# Mutating a nanobody against a DUF3107 family protein

A tryptophan, flanked by leucines in a strand, marks the site this nanobody addresses on a DUF3107 family protein from Solirubrobacterales. All structures and outcomes here are computed predictions, and none has been checked by experiment.

Target sequence: MAQRISIGFQASPPLALRVSDDELGKLREALGREGWHDVEAEDGQVRLNVQHVLWLRVERDEHRVGFGIGS

Starting nanobody: QVQLQESGGGLVMTGGSLRLSCAVSGRTGSIKAIAWFRQAPGKEREFVSGMFWDNGGTYSADSVKDRFTISRDKTKNTVYLQMNSLKPEDTAVYYCAAGTGVIILDDVKRSDYDYWGQGTQVTVSS

The predicted pose of the binder on its target:
Amino acid sequence: MAQRISIGFQASPPLALRVSDDELGKLREALGREGWHDVEAEDGQVRLNVQHVLWLRVERDEHRVGFGIGS
Amino acid sequence: QVQLQESGGGLVMTGGSLRLSCAVSGRTGSIKAIAWFRQAPGKEREFVSGMFWDNGGTYSADSVKDRFTISRDKTKNTVYLQMNSLKPEDTAVYYCAAGTGVIILDDVKRSDYDYWGQGTQVTVSS
Repeated sequence: MAQRISIGFQASPPLALRVSDDELGKLREALGREGWHDVEAEDGQVRLNVQHVLWLRVERDEHRVGFGIGS
Repeated sequence: QVQLQESGGGLVMTGGSLRLSCAVSGRTGSIKAIAWFRQAPGKEREFVSGMFWDNGGTYSADSVKDRFTISRDKTKNTVYLQMNSLKPEDTAVYYCAAGTGVIILDDVKRSDYDYWGQGTQVTVSS
């Protein structure tokens, strides 16, 4: 089932994607490394430069309580 | 190398306020985020509130988001934690931490942060 995620960057608006559990797992592993990572999302493919990623938020379906983001 | 120094801790009554300071020095160009963590006796160090260095976006644990505000003074390279409506359960050693990697917002972990200060004690009496 697809999960909604948001990816934050330094100078750009966050990127919202819908990804499978498998793609989310690959992304989580890639964020621990430097370099480029391709994400196969429902709406298409996105290529990310991990060095420019600040944060990842997973919109949970029931199993995780996330932190609030303030500004 | 990044160095962090906390100050501003102390004893305060329930319902009171404190402002913690974290002076940031050294090679700060690699910092993506600064956060406050706290550790009560017998408990694990837990995330409190953080902010992203360049764009100023903030993120906080749900338990404090309505009471604690993180901010930064770029002219002094100092990060603050304004703590209002303090409760006895806020009693802990508070640590400032700096991270150079990606923050997983739904599970902010101590291991996401690379540099740490020595901590400052906050005690909230009932």

Numbering runs sequentially along each chain, without an antibody scheme. At the start, binder Ile103 and Leu105 in CDR3 pair backbone to backbone with the strand carrying target Trp55, while CDR1 and CDR2 meet the neighbouring target Leu54. Each step mutates the incumbent, the best design so far, and is compared with it.

## Step 1: phenylalanine 52 to leucine, threonine 58 to leucine

With phenylalanine 52 and threonine 58 both mutated to leucine, the nanobody is predicted to bind far less strongly. In CDR2, Phe52 rests against target Leu54 and Trp55, while Thr58 has no steady contact. The variant cannot be placed reliably on the target. Losing the aromatic ring is a plausible cause, but neither mutation is isolated.

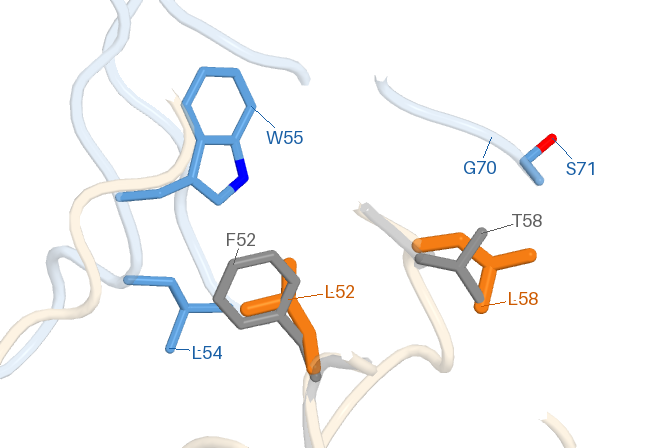
Leucines 52 and 58 are overlaid on the earlier pose near target Leu54 and Trp55, with old side chains gray, new ones orange and target residues blue. Only one of the repeated predictions is pictured each time, with dashes for its possible hydrogen bonds; the text counts only contacts that most of the models share.

## Step 2: isoleucine 104 to glutamine

The modelled interaction of the isoleucine 104 to glutamine variant is essentially unaffected, and the incumbent stays. This CDR3 side chain trades hydrophobic contact with target Leu56 for packing and hydrogen bonding with Arg28, in a target helix. Binder Asp106 loses its hydrogen bond to the target Val58 backbone, so gains and losses may cancel.

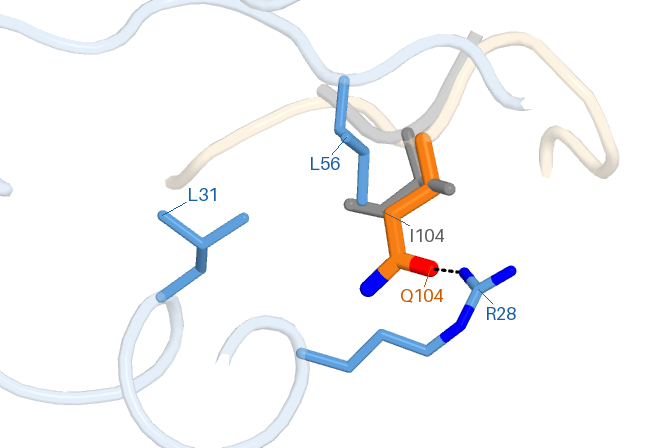
Isoleucine 104 to glutamine is shown with target Arg28, Leu31 and Leu56.

## Step 3: leucine 105 to phenylalanine, aspartate 106 to glutamate

Predicted affinity after leucine 105 to phenylalanine and aspartate 106 to glutamate stands far below the incumbent's. Binder Leu105 lies against target Trp55 and Arg57, and binder Asp106 forms a salt bridge with target Arg28. Enlarging both CDR3 residues leaves no dependable pose, and this step cannot apportion the blame.

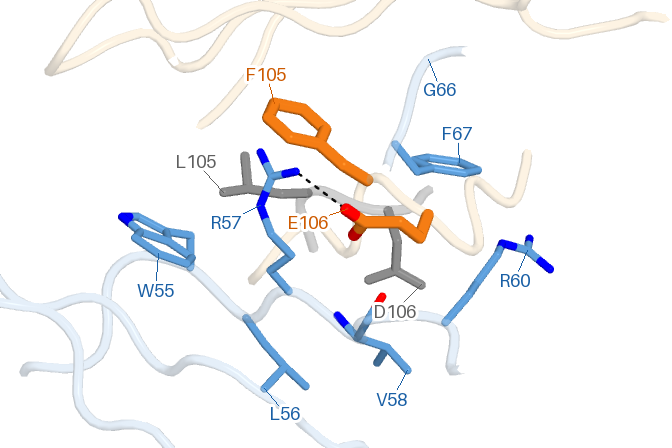
The mutations to Phe105 and Glu106 appear beside target Trp55, Arg57, Val58 and Phe67.

## Step 4: tyrosine 59 to phenylalanine, valine 102 to alanine

If tyrosine 59 to phenylalanine and valine 102 to alanine are introduced, the computed verdict for binding is impairment. Val102 in CDR3 nestles among target Leu31, Val53, Leu54 and Trp55, whereas alanine reaches only Leu31 and Val53. Binder Asp106 also loses its hydrogen bond to target Val58. Position 59 in CDR2 has no steady contact either way, so reduced hydrophobic packing at 102 seems the likelier cause.

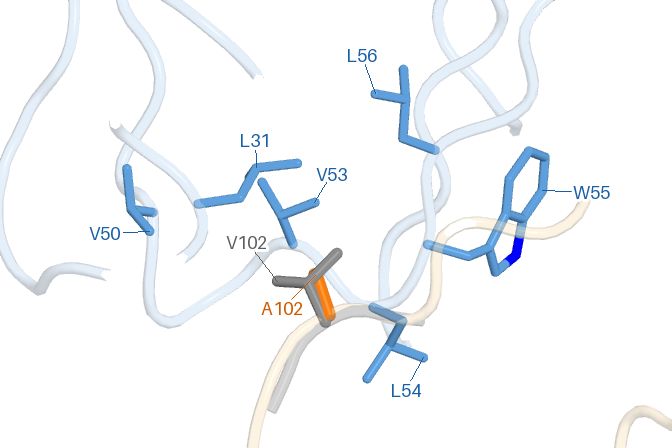
Valine 102 to alanine is shown among target Leu31, Val53, Leu54 and Trp55.

## Step 5: phenylalanine 52 to methionine, tyrosine 59 to proline

When it comes to phenylalanine 52 to methionine with tyrosine 59 to proline, predicted binding gets much worse. No trustworthy complex emerges. Methionine removes the flat ring that meets target Leu54 and Trp55, and proline could distort the CDR2 backbone, so either may be responsible.

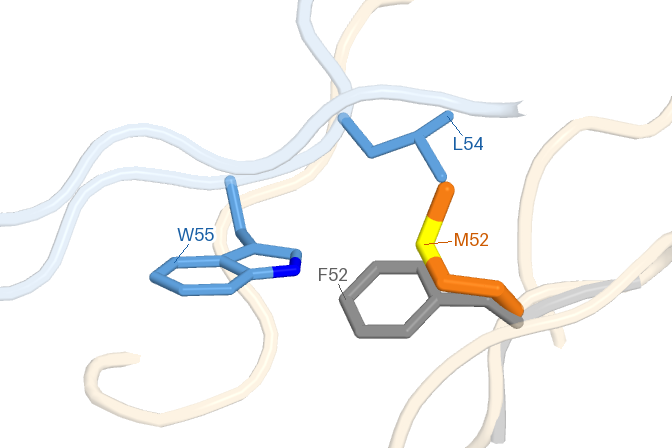
Phenylalanine 52 to methionine is laid onto the earlier pose beside target Leu54 and Trp55.

## Step 6: glycine 101 to valine, isoleucine 104 to valine

The binder bearing glycine 101 to valine and isoleucine 104 to valine is predicted to underperform the incumbent badly. Its placement is uncertain. In the incumbent, Gly101 only grazes target Leu54, and Ile104 leans on target Leu56. A branched residue in place of glycine may restrict CDR3, though shortening residue 104 could also contribute.

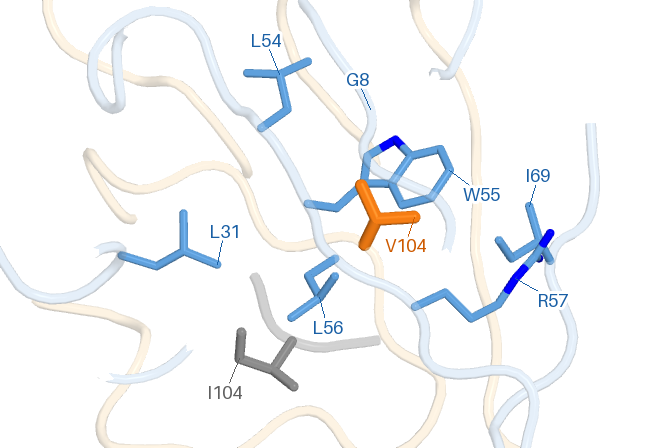
Isoleucine 104 to valine is overlaid on the earlier pose, with target Leu31, Leu54, Trp55 and Leu56.

## Step 7: tyrosine 59 to glutamine, isoleucine 104 to leucine

Mutated from tyrosine 59 to glutamine and isoleucine 104 to leucine, the nanobody is expected to bind far less strongly. It finds no convincing pose. The old contacts explain little, since binder Tyr59 has no steady partner and leucine keeps the hydrophobic character that suits target Leu56.

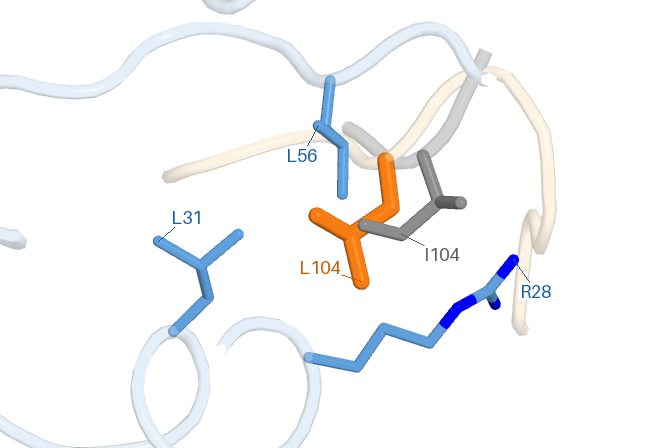
Isoleucine 104 to leucine appears with target Arg28, Leu31 and Leu56.

## Step 8: aspartate 54 to asparagine, valine 108 to isoleucine

With aspartate 54 to asparagine and valine 108 to isoleucine, the modelled interaction benefits, and both are carried forward. In CDR2, residue 54 gives up its charge and its hydrogen bond to target Gln10. In CDR3, isoleucine reaches target Val65, where valine has no steady contact. The added hydrophobic packing may explain the gain, but so may removing the charge.

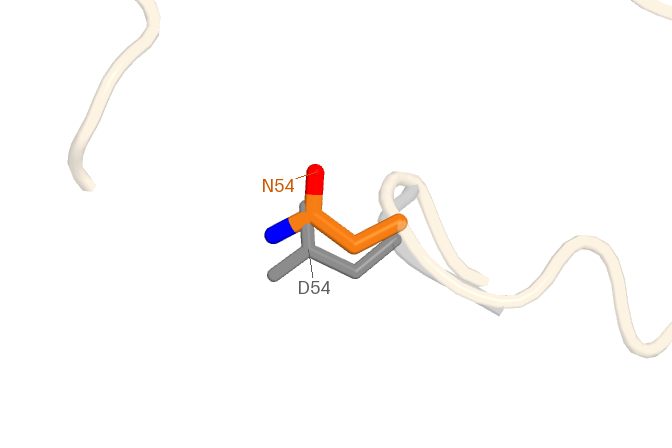
Aspartate 54 to asparagine is shown with the old binder laid onto the new pose and no target residue near enough to draw.

## Step 9: asparagine 55 to glutamine

Predicted affinity after asparagine 55 to glutamine stands above the incumbent's, and the mutation is kept. Asn55 in CDR2 only brushes target Phe9, Gln10, Leu54 and Gly70, whereas glutamine settles against target Leu54. The amide is retained, so the gain probably comes from the reach of an extra methylene.

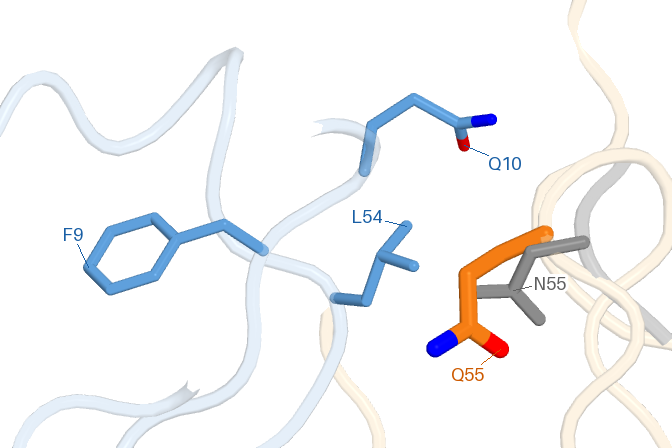
Asparagine 55 to glutamine is shown beside target Phe9, Gln10 and Leu54.

## Step 10: lysine 32 to arginine, aspartate 106 to glutamate

If lysine 32 to arginine and aspartate 106 to glutamate are introduced, the computed verdict is severe impairment. Residue 32 in CDR1 stays against target Leu54, but its hydrogen bond moves along the target backbone from Val53 to Gln51. Binder Glu106 still touches target Val58 but loses the hydrogen bond there and the salt bridge to target Arg28. Both mutations conserve charge, which suggests that geometry matters at one or both positions.

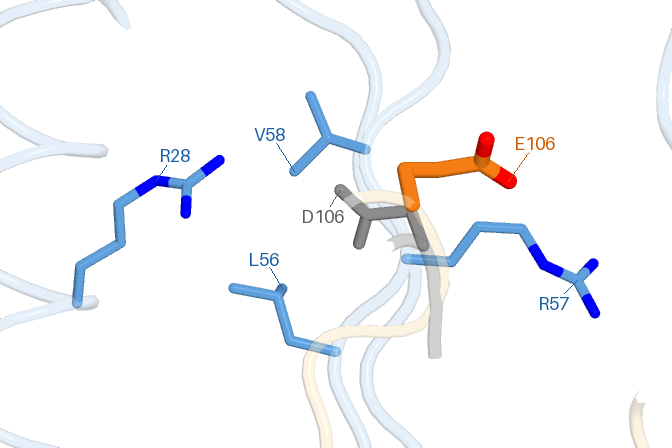
Aspartate 106 to glutamate appears with target Arg28, Leu56, Arg57 and Val58.

## Step 11: asparagine 54 to tyrosine, isoleucine 108 to valine

As for asparagine 54 to tyrosine with isoleucine 108 to valine, predicted binding gets worse. Either residue at 54 merely skims target Gln10. Binder Ile108 by now lies against target Phe67, and valine loses that contact. This supports a role for the larger side chain at 108, although the tyrosine may have its own cost.

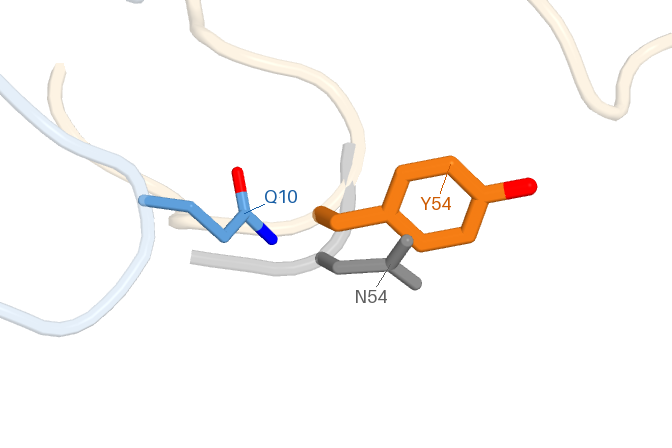
Asparagine 54 to tyrosine is shown near target Gln10.

## Step 12: phenylalanine 52 to isoleucine, aspartate 106 to tyrosine

The binder bearing phenylalanine 52 to isoleucine and aspartate 106 to tyrosine is predicted to underperform the incumbent. Ile52 keeps contact with target Trp55 but loses Leu54. Tyr106 lies along target Leu56, Arg57 and Val58, giving up the aspartate's salt bridge and hydrogen bond. Binder Gln55 gains a hydrogen bond to the target Phe9 backbone, and binder Ile104 and Leu105 gain packing, apparently without repaying the losses.

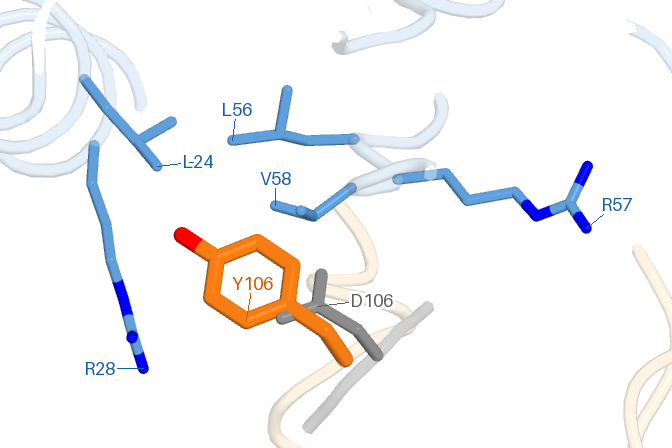
Aspartate 106 to tyrosine appears beside target Arg28, Leu56, Arg57 and Val58.

## Step 13: tyrosine 59 to arginine, isoleucine 108 to leucine

With tyrosine 59 mutated to arginine and isoleucine 108 to leucine, the nanobody is expected to bind far less strongly. Both original residues meet target Phe67, Tyr59 only faintly, and the variant has no reliable placement. A positive charge or different branching may suit this aromatic patch poorly.

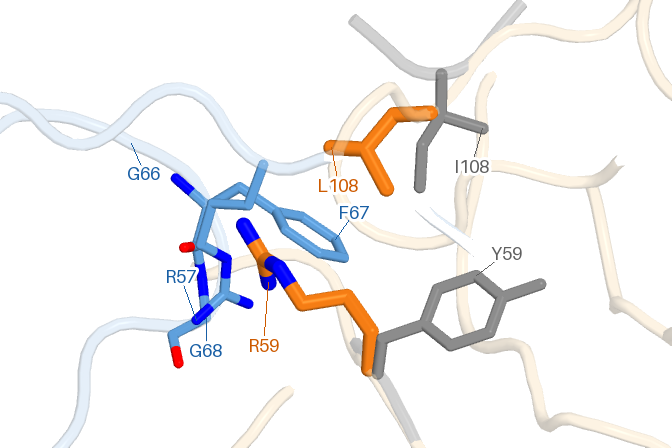
The mutations to Arg59 and Leu108 are overlaid on the earlier pose near target Arg57 and Phe67.

## Step 14: glutamine 55 to methionine, tyrosine 59 to lysine

With glutamine 55 to methionine and tyrosine 59 to lysine, the modelled interaction suffers greatly. The pose is unresolved. The binder loses an amide beside target Leu54 and again exchanges a ring for a positive charge near target Phe67. The repetition casts suspicion on position 59 without isolating it.

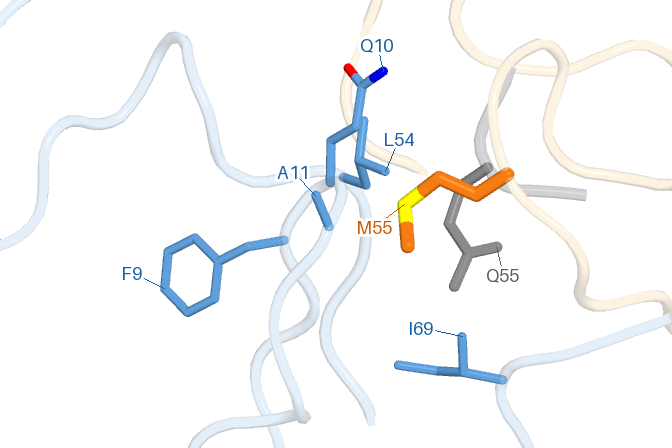
Glutamine 55 to methionine is shown with target Phe9, Gln10 and Leu54.

## Step 15: glycine 101 to threonine

Predicted affinity after glycine 101 to threonine stands far below the incumbent's. Only a glancing contact with target Leu54 disappears, too little to explain the drop. Glycine may permit a CDR3 conformation that branched residues resist, which would also fit the valine in step 6.

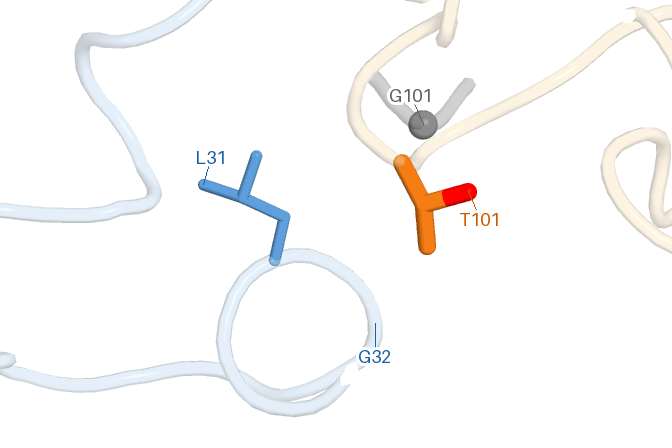
Glycine 101 to threonine appears near target Leu31 and Gly32.

## Step 16: isoleucine 34 to valine, leucine 105 to phenylalanine

If isoleucine 34 to valine and leucine 105 to phenylalanine are introduced, the computed verdict is improvement, and both are kept. Phe105 preserves the packing with target Trp55 and Arg57 and the backbone pairing with target Leu56, and its ring also reaches target Phe67. Binder Phe47 and Phe52 gain contact with target Val65 and Phe67 respectively, and binder Thr58 pairs backbones with target Gly68.

Residue 34 in CDR1 has no steady contact before or after, so the new ring is the likelier contributor. In hindsight, Glu106 looks the more probable problem in step 3, although the background differs.

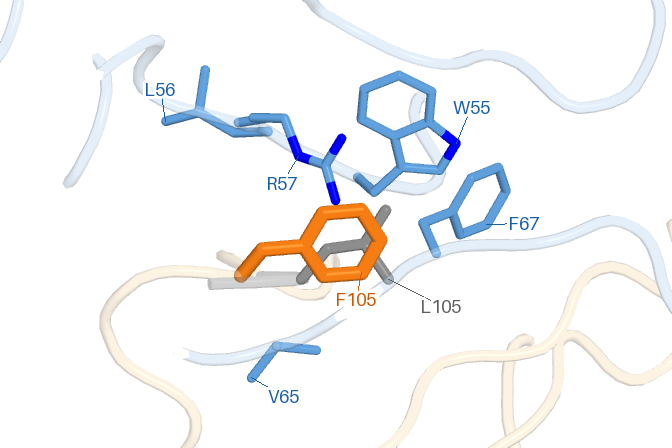
Leucine 105 to phenylalanine is shown among target Trp55, Arg57, Val65 and Phe67.

## Step 17: isoleucine 31 to leucine, tyrosine 113 to phenylalanine

When it comes to isoleucine 31 to leucine with tyrosine 113 to phenylalanine, predicted binding gets better, and both are kept. Neither position, in CDR1 and CDR3 respectively, steadily touches the target before or after. Binder Lys32 gains a hydrogen bond to the target Gln51 backbone, while binder Val102 loses contact with target Leu54. The effect may be an indirect adjustment of the loops.

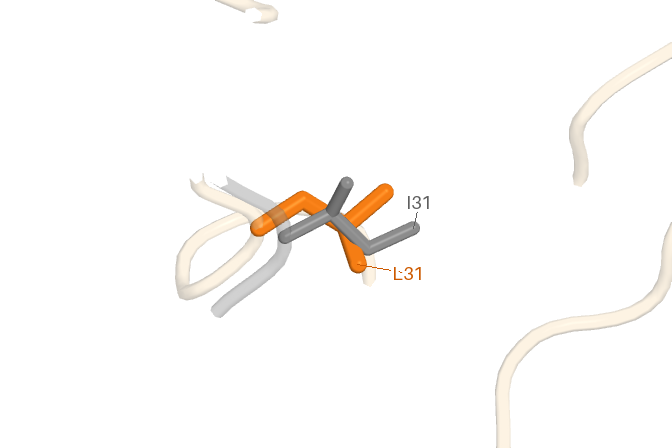
Isoleucine 31 to leucine is shown with no target residue close enough to draw.

## The resulting design

The step 17 variant is the best overall and is predicted to bind far better than the start. It carries the new residues Leu31, Val34, Asn54, Gln55, Phe105, Ile108 and Phe113, and its interface is modelled with confidence.

Final nanobody: QVQLQESGGGLVMTGGSLRLSCAVSGRTGSLKAVAWFRQAPGKEREFVSGMFWNQGGTYSADSVKDRFTISRDKTKNTVYLQMNSLKPEDTAVYYCAAGTGVIIFDDIKRSDFDYWGQGTQVTVSS

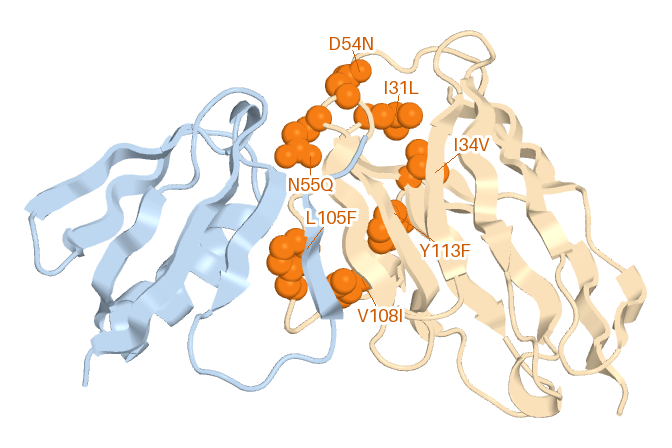
The whole final complex has the target in pale blue, the binder in pale orange and side chains that differ from the start as orange spheres.

## What the target wants

The predictions favor a CDR3 that pairs its backbone, at positions 103 and 105, with target Leu54 and Leu56 and surrounds that strand with hydrophobic side chains. Binder Val102 meets target Leu31, Val53 and Trp55, while binder Phe105 spans target Trp55, Arg57 and Phe67. Aspartate is favored at 106 for its salt bridge to target Arg28, whereas 104 accepts isoleucine or glutamine. Isoleucine appears preferable at 108, though it is not among the final contacts.

Outside CDR3, the predictions favor Lys32 for hydrogen bonds to the backbone of target Val50, Gln51 and Val53, and Gln55 for its reach to target Leu54. Aromatic rings appear to suit binder position 52, against target Leu54 and Trp55, and position 59, against target Phe67.

The clearest thing to avoid is a branched residue in place of binder Gly101. The predictions also disfavor removing the rings at 52 or 59, shrinking Val102, enlarging Asp106 and putting arginine at 32, though these warnings all rest on paired mutations.